# Substitutions in a nanobody against UPF0102 protein A2278_06070

The target is the bacterial UPF0102 protein A2278_06070.

Target sequence: MPDTRGVGGLGEKIASDFLKKSGYRVIEKNFRSRYGEIDIIALDGQDIVFVEVKLRNNLSFGSGREAVSPAKQLRIIKSAVDYIKKKSLEGRNVRFDVIEVCGRRDTVEHIKSAFGSSRLYTL

Starting nanobody, numbered sequentially rather than by an antibody scheme: EVQLVESGGGLVQPGGSLRLSCAASGRTEGVLFMGWYRQAPGKGRELVAGIFDDGDVTGYADSVKGRFTISRDNAKNTLYLQMNSLRPEDTAVYYCAFLLLLRPPGGSYAKLYWGQGTLVTVSS

Predicted complex (target, then binder):
């Protein structure tokens, strides 16, 4: 696995290319809001998918859902709301995914619906 | 699945050149990334340089910049490393690695596959 520690751009490039090859359409990278940053925004058909890229080098940890702190989850959710408003995407289904790039296992794993709710677009 | 075979290693004098090749066979659909790594005696394996499927290059390890060039053959999944102005500290086993997207039932993931390695010795 490429060494992605300390080089967030490399891990995000791997995650972005993984999504594209998986049939997603990547529409934004490194979206910034006053609440925080979203690493990747993609479409899965009609669904808007907000993706957090997690770089791991430890085999002992669990799923990526638990690897994103509640505080960071909230910042990502708030940033997603800003994005939806900015792009007039209200009414679309929303999903929050994690992609784990694990150097020690030489894998890229995609955890769909790692946090949040599909009803975010109604708030 | 995929097999990766490196070739082109050998013994060379300081200042010399070698060209490494990595031939991929078997299932090669879904390549996301191809890279050259090296492992010197007593050290960990380090990325020398890589190419993404879209042709973007990762940059080179500082110790090889200006001397090594990574490239690939468009016709098939063959990866090259041109090594010029070789130094004794370049002595290592060189490995190629391909990151492949896999689509089993239950979801896609990617895995990095390794060749067996080719030894490069730079010595007077």
């Amino acid at each position: 696995m490429p060494d992605t520690r300390g080089v967030g751009g490399l891990g995000e490039k791997i995650a972005s290319d993984f999504l594209k090859k998986s049939g997603y359409r990547v529409i934004e990278k490194n979206f910034r809001s006053r609440y925080g940053e979203i690493d990747i925004i993609a479409l899965d058909g009609q669904d808007i998918v907000f993706v957090e890229v997690k770089l791991r080098n430890n085999l002992s940890f669990g799923s990526g859902r638990e690897a994103v702190s509640p505080a960071k989850q909230l910042r990502i959710i708030k940033s997603a709301v800003d994005y939806i408003k900015k792009k007039s995407l209200e009414g679309r289904n929303v999903r929050f995914d994690v992609i784990e790039v694990c150097g020690r296992r030489d894998t890229v794993e995609h955890i769909k619906s790692a946090f949040g709710s599909s009803r975010l677009y109604t708030l | 699945e995929v097999q990766l075979v490196e070739s082109g290693g050998g013994l060379v004098q300081p200042g010399g050149s070698l060209r490494l090749s990595c031939a991929a066979s078997g299932r090669t659909e879904g390549v996301l990334f191809m890279g050259w790594y090296r492992q010197a005696p007593g050290k960990g394996r380090e990325l020398v340089a890589g190419i993404f499927d879209d042709g973007d290059v990762t940059g080179y390890a500082d110790s090889v910049k200006g001397r090594f060039t990574i490239s690939r053959d468009n016709a098939k999944n063959t990866l090259y490393l041109q090594m010029n102005s070789l130094r004794p500290e370049d002595t290592a086993v060189y490995y190629c690695a391909f990151l492949l997207l896999l689509r089993p039932p239950g979801g896609s993931y990617a895995k990095l596959y390794w060749g067996q390695g080719t030894l490069v010795t730079v010595s007077s």

Every structure and every change in binding described here is a prediction, not a measurement.

1. The first mutant is L99M, in CDR3, where the binder's leucine rests against target Val108. The variant shows a predicted loss of affinity, and the starting design stays the running best. Methionine keeps that contact and also reaches target Met1 and Ile14, but binder Tyr37 loses its hydrogen bond to the Met1 backbone and binder Leu112 no longer touches Met1. The longer, more flexible side chain may disturb its neighbours by more than its new contacts repay.

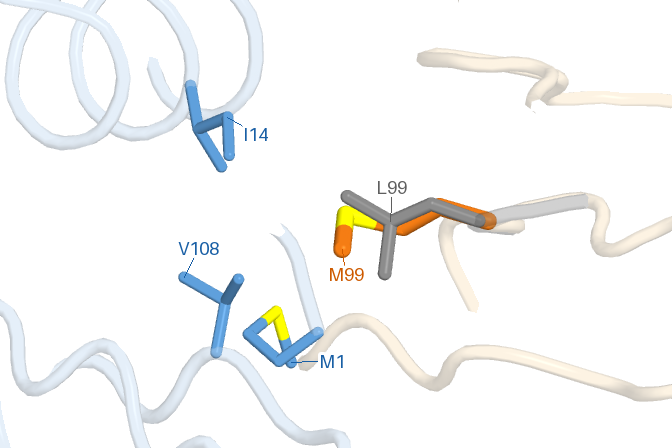
L99M beside target Met1, Ile14 and Val108, with the old side chain in gray, the new one in orange and target residues in blue. In every panel, a dashed line is a polar contact in that particular model; the text counts only contacts that most of the models share.

2. G30D replaces a CDR1 glycine that has no lasting contact with the target. Here the substitution raises predicted binding, and it is carried forward. The aspartate finds no stable partner either, while binder Phe33 and Tyr37 stop packing against target Pro2 and Met1, respectively. The contacts do not explain the gain, though replacing a flexible glycine may steady the loop.

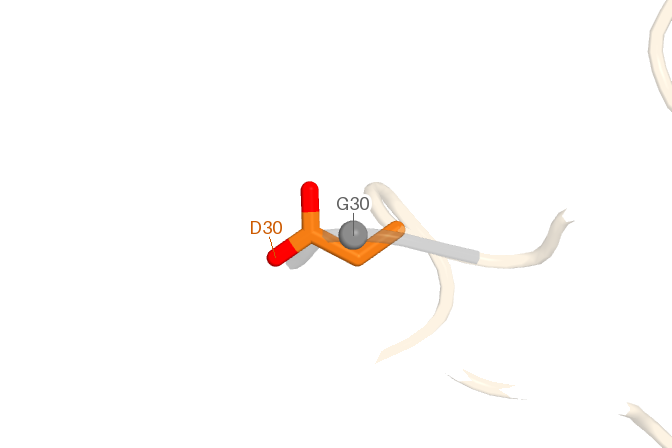
G30D, with no target residue near enough to be drawn.

3. R103N changes a CDR3 arginine that hydrogen-bonds to the backbone of target Lys21. By the model's reckoning, this mutant is a weaker binder than the running best, so arginine stays. Asparagine makes no steady contact and is probably too short to reach that backbone. Binder Glu29 gains a backbone hydrogen bond to target Lys21 and binder Asp56 meets target Lys13, but these do not make up the loss.

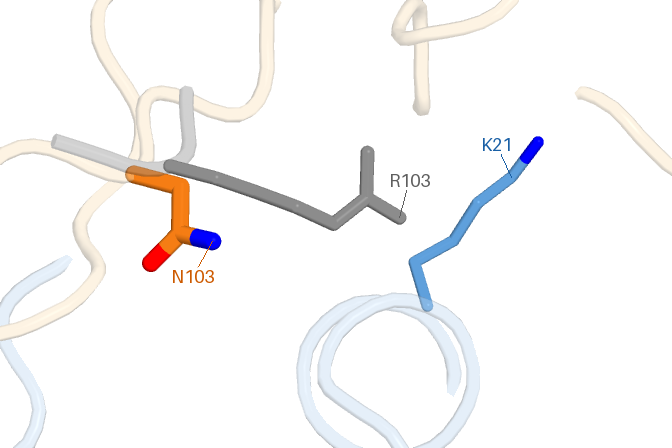
R103N shown with target Lys21.

4. L112H alters a CDR3 leucine that lies against target Asp106, a strand residue, and shares a backbone-to-backbone hydrogen bond with it. The predicted effect is to leave binding about as it is, and the substitution is not kept. Histidine preserves both interactions, while binder Asp56 and Ser108 pick up contacts with target Lys13 and Phe18, respectively. The position probably contributes mainly through its backbone, which either side chain can support.

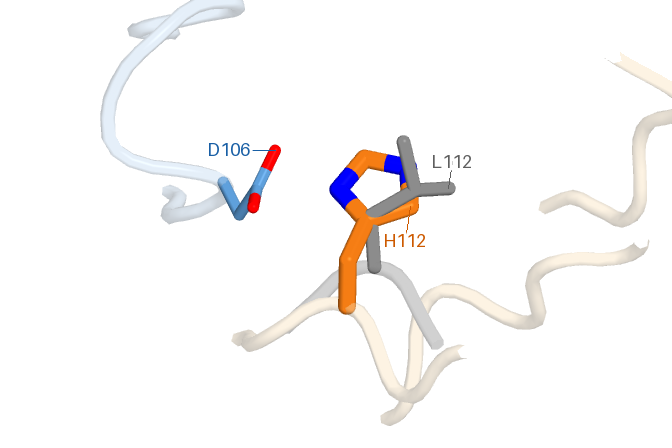
L112H next to target Asp106.

5. Y109I/A110L changes two neighbours in CDR3. Binder Tyr109 only grazes target Phe18 and Val108, whereas binder Ala110 sits against both and pairs its backbone with that of Val108. The variant shows a large predicted loss of affinity and is dropped. It cannot be placed on the target with confidence, so there are no new contacts to read. Leucine may be too bulky for the alanine's place, but this mutant does not separate the two substitutions.

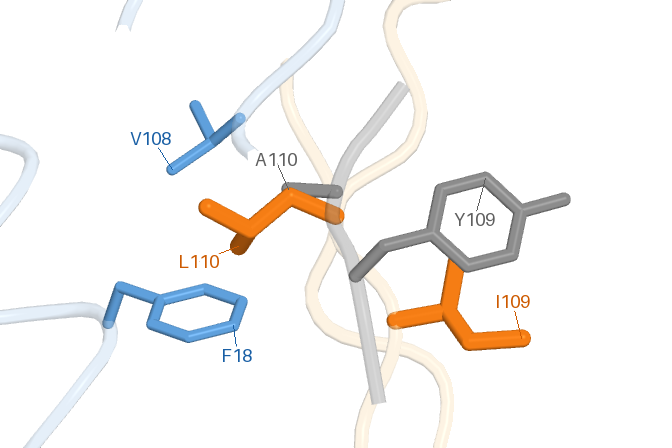
Y109I/A110L laid onto the earlier design's pose, with target Phe18 and Val108.

6. L101T replaces a CDR3 leucine that nestles against Phe18 and Lys21 on a target helix. Here the substitution sharply lowers predicted binding, and leucine is retained. Threonine only brushes those two residues, although binder Glu29 gains a backbone hydrogen bond to target Lys21. A shorter, more polar side chain probably cannot cover the greasy surface formed by the phenyl ring and the lysine's hydrocarbon stem.

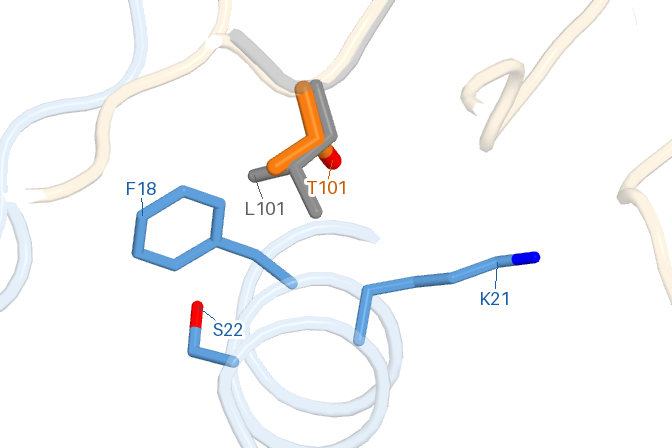
L101T with target Phe18, Lys21 and Ser22.

7. E29V/L112I combines a change at binder Glu29, which lightly touches target Lys21 from CDR1, with one at binder Leu112, the backbone partner of target Asp106. The model rates this mutant a far weaker binder than the running best, and neither substitution is kept. Val29 has no steady contact, while Ile112 keeps both the packing and the hydrogen bond, so the contacts leave the size of the loss unexplained. Removing a negative charge near the lysine could matter, as could branching close to the backbone at either position.

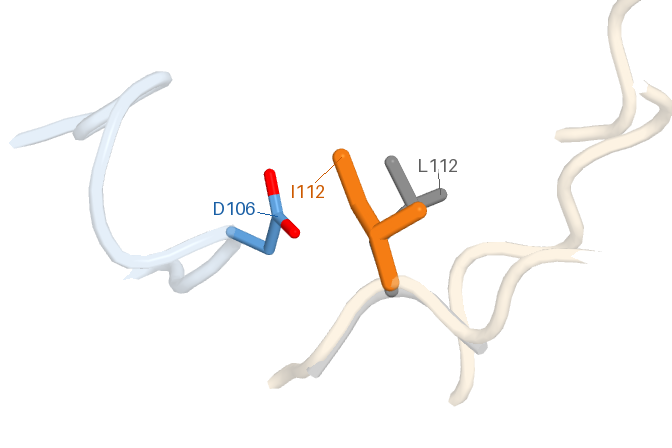
The L112I substitution beside target Asp106.

8. A110V enlarges the CDR3 alanine that fits against target Phe18 and Val108 and hydrogen-bonds to the latter's backbone. Its predicted effect is to weaken binding greatly, so alanine stays. No reliable bound arrangement emerges. With binder Tyr109 untouched, a change at position 110 is enough for a large loss, probably because two extra methyl groups find no room where the backbones meet.

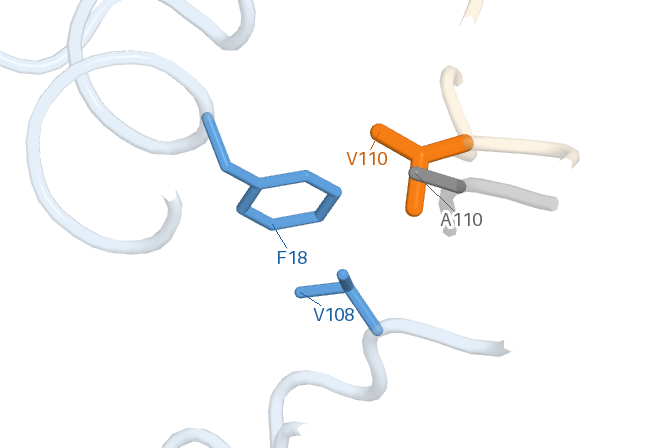
A110V superimposed on the earlier design's pose, with target Phe18 and Val108.

9. L101S returns to the binder leucine that covers target Phe18 and Lys21. The variant shows a steep fall in predicted affinity and is set aside. The model cannot settle on how it sits on the target. Serine and threonine are both small and polar, and together their results suggest that this site needs leucine's hydrophobic bulk.

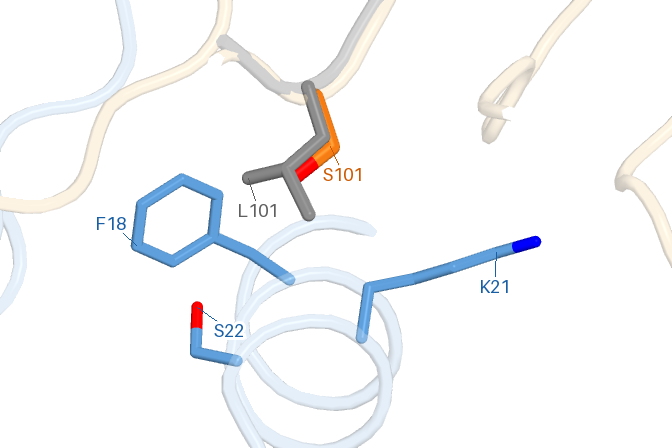
L101S shown with target Phe18, Lys21 and Ser22.

10. V57R/S108N changes binder Val57 in CDR2, which has no steady contact, and binder Ser108 in CDR3, which skims target Phe18 and Ser22. Here the pair raises predicted binding, and both substitutions join G30D in the running best. Arg57 hydrogen-bonds to the backbone of target Gly8 and lies along target Leu10 and Lys13, a role suited to its long stem and polar tip. Asn108 packs against target Phe18 and hydrogen-bonds to target Ser22. Each longer side chain appears to close a gap, one at either end of the helix, but their shares of the gain are unknown.

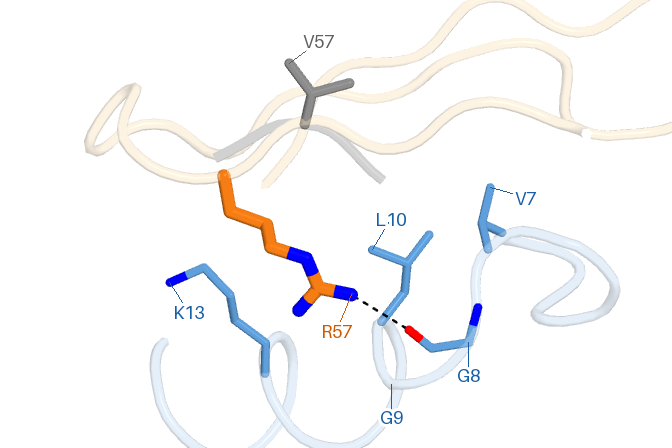
V57R among target Val7, Gly8, Gly9, Leu10 and Lys13.

11. F52I replaces the CDR2 phenylalanine that lies across target Leu10, Lys13 and Ile14. By the model's reckoning, the mutant binds more weakly than the running best, and phenylalanine remains. Isoleucine touches the same three residues, and binder Phe33 now meets target Ile14, but binder Arg57 loses its contact with target Lys13. The broad, flat ring probably fits this helix face better than a smaller, branched side chain does.

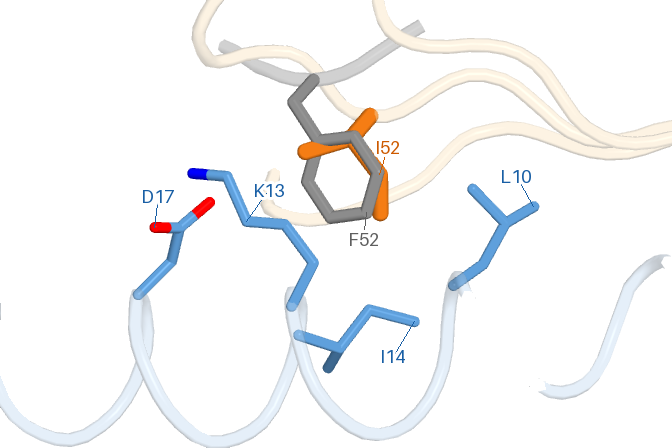
F52I with target Leu10, Lys13, Ile14 and Asp17.

12. G59V/N108Q alters a CDR2 glycine with no lasting target contact, together with the binder asparagine that engages target Phe18 and Ser22. The result is a large predicted loss of affinity, and the pair is dropped. Val59 reaches target Val7. Gln108 keeps the hydrogen bond to Ser22 and packs against it, but leaves Phe18. Binder Arg57 also comes close to the like charge of target Lys29. Lost packing on the ring or the new repulsion could be responsible, and neither substitution can be singled out.

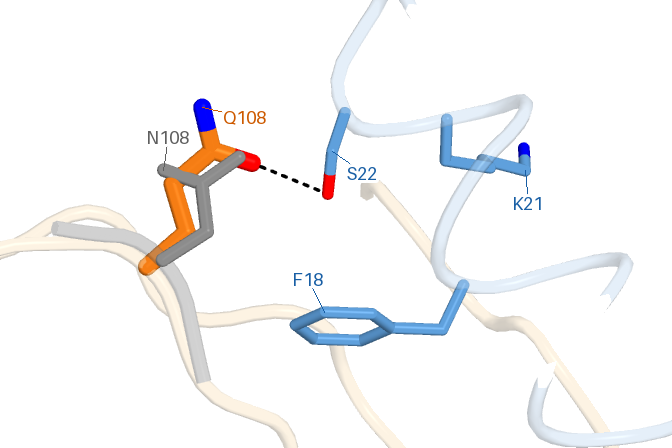
N108Q beside target Phe18, Lys21 and Ser22.

13. D30N removes the charge from binder Asp30, which in the running best just brushes target Lys21. Here the substitution keeps predicted binding roughly steady, and aspartate stays. Asparagine has no stable contact. This suggests that the earlier gain from G30D owes little to charge, and perhaps more to the effect of a small polar side chain on the loop.

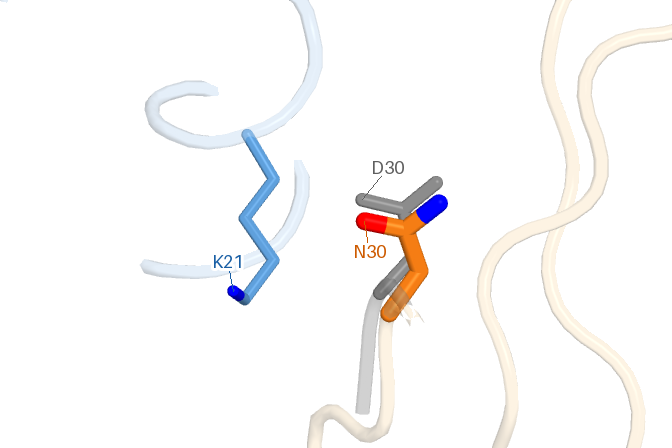
D30N shown with target Lys21.

14. F52Y/Y109G adds a hydroxyl to the binder ring that covers target Leu10, Lys13 and Ile14, and removes the binder tyrosine that grazes target Phe18 and Val108. The model makes this mutant a much weaker binder than the running best, and it is not kept. Its placement on the target is uncertain. The hydroxyl may crowd a largely nonpolar contact, or glycine may loosen CDR3 next to binder Ala110, but the two effects cannot be told apart.

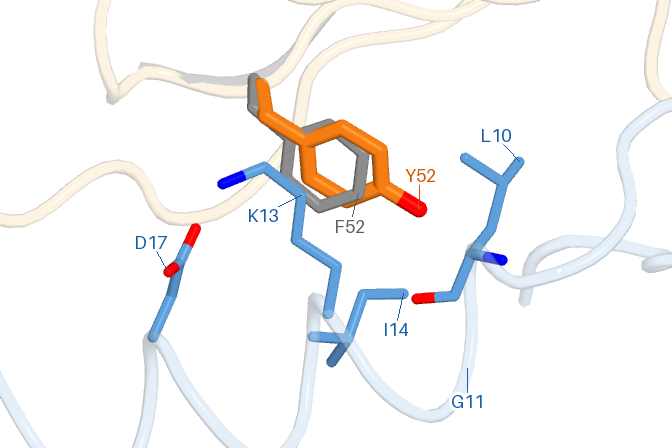
F52Y laid onto the earlier design's pose, with target Leu10, Gly11, Lys13, Ile14 and Asp17.

15. A110V comes up again, now in a binder carrying Arg57 and Asn108, where the alanine still contacts target Phe18 and pairs with target Val108. Its computed effect is to weaken binding severely, and the running best is unchanged. Once more there is no dependable pose. The contacts added elsewhere apparently cannot offset a poor fit at this position.

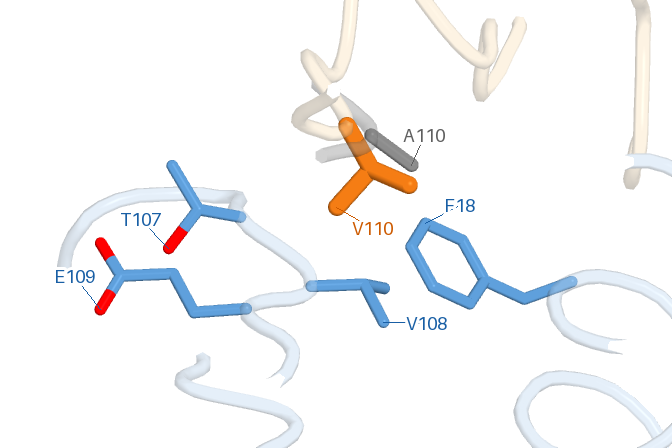
A110V overlaid on the earlier design's pose, with target Phe18, Thr107, Val108 and Glu109.

16. D30Y/Y109H changes two lightly engaged binder residues, Asp30 near target Lys21 and Tyr109 near target Phe18 and Val108. The variant shows a large predicted loss of affinity and is not carried forward. Tyr30 has no steady contact, His109 leans on target Glu109, and binder Arg103 loses its hydrogen bond to the backbone of target Lys21. Either substitution might shift the loops, which would suggest that residues with little direct contact help position those that have more.

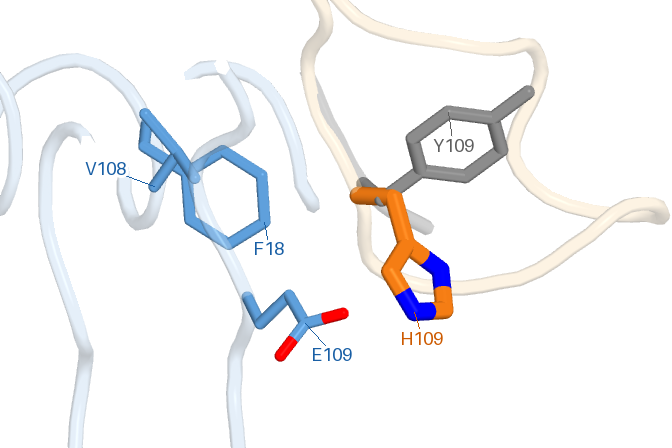
Y109H with target Phe18, Val108 and Glu109.

The best design overall is G30D/V57R/S108N, from mutant 10. It is predicted to bind far better than the starting nanobody, and its interface is modelled with confidence.

Final sequence: EVQLVESGGGLVQPGGSLRLSCAASGRTEDVLFMGWYRQAPGKGRELVAGIFDDGDRTGYADSVKGRFTISRDNAKNTLYLQMNSLRPEDTAVYYCAFLLLLRPPGGNYAKLYWGQGTLVTVSS

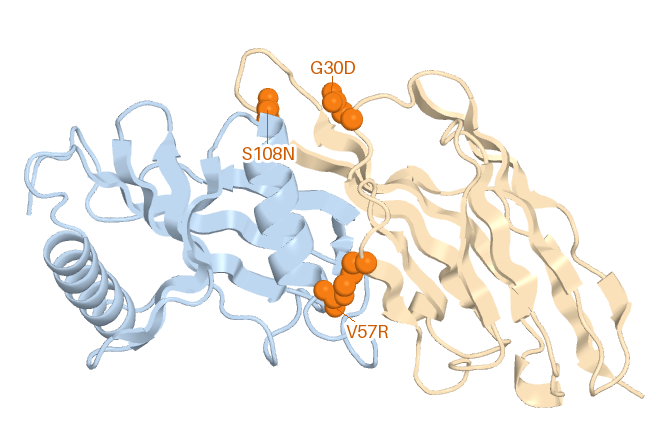
The whole final complex, with the target in pale blue, the binder in pale orange and the side chains that differ from the start as orange spheres.

The predictions favor a binder that covers the target helix from Leu10 to Ser22 with well-fitted hydrophobic side chains. On the binder, that means phenylalanine at 52 over target Leu10, Lys13 and Ile14, leucine at 101 over target Phe18 and Lys21, and leucine at 99 against target Ile14 and Val108. They also favor backbone pairing with the target strand, binder Ala110 with target Val108 and binder Leu112 with target Asp106. Position 110 appears to need a very small side chain, whereas 112 accepts histidine.

Around this core, the predictions favor polar binder residues of the right reach: Arg103 for the backbone of target Lys21 and, introduced as a pair, Arg57 and Asn108 for target Gly8 and Ser22. Aspartate and asparagine serve about equally at binder position 30. Binder Asp53 and Asp54 form modelled salt bridges with target Lys21 and Lys13, though no mutant tests them.

The binder changes to avoid are added bulk at 110, small polar residues at 101 and, less severely, asparagine at 103, methionine at 99 and isoleucine at 52. Binder Tyr109 also deserves caution: every mutant that replaces it is predicted to bind far more weakly, although each carries a second substitution.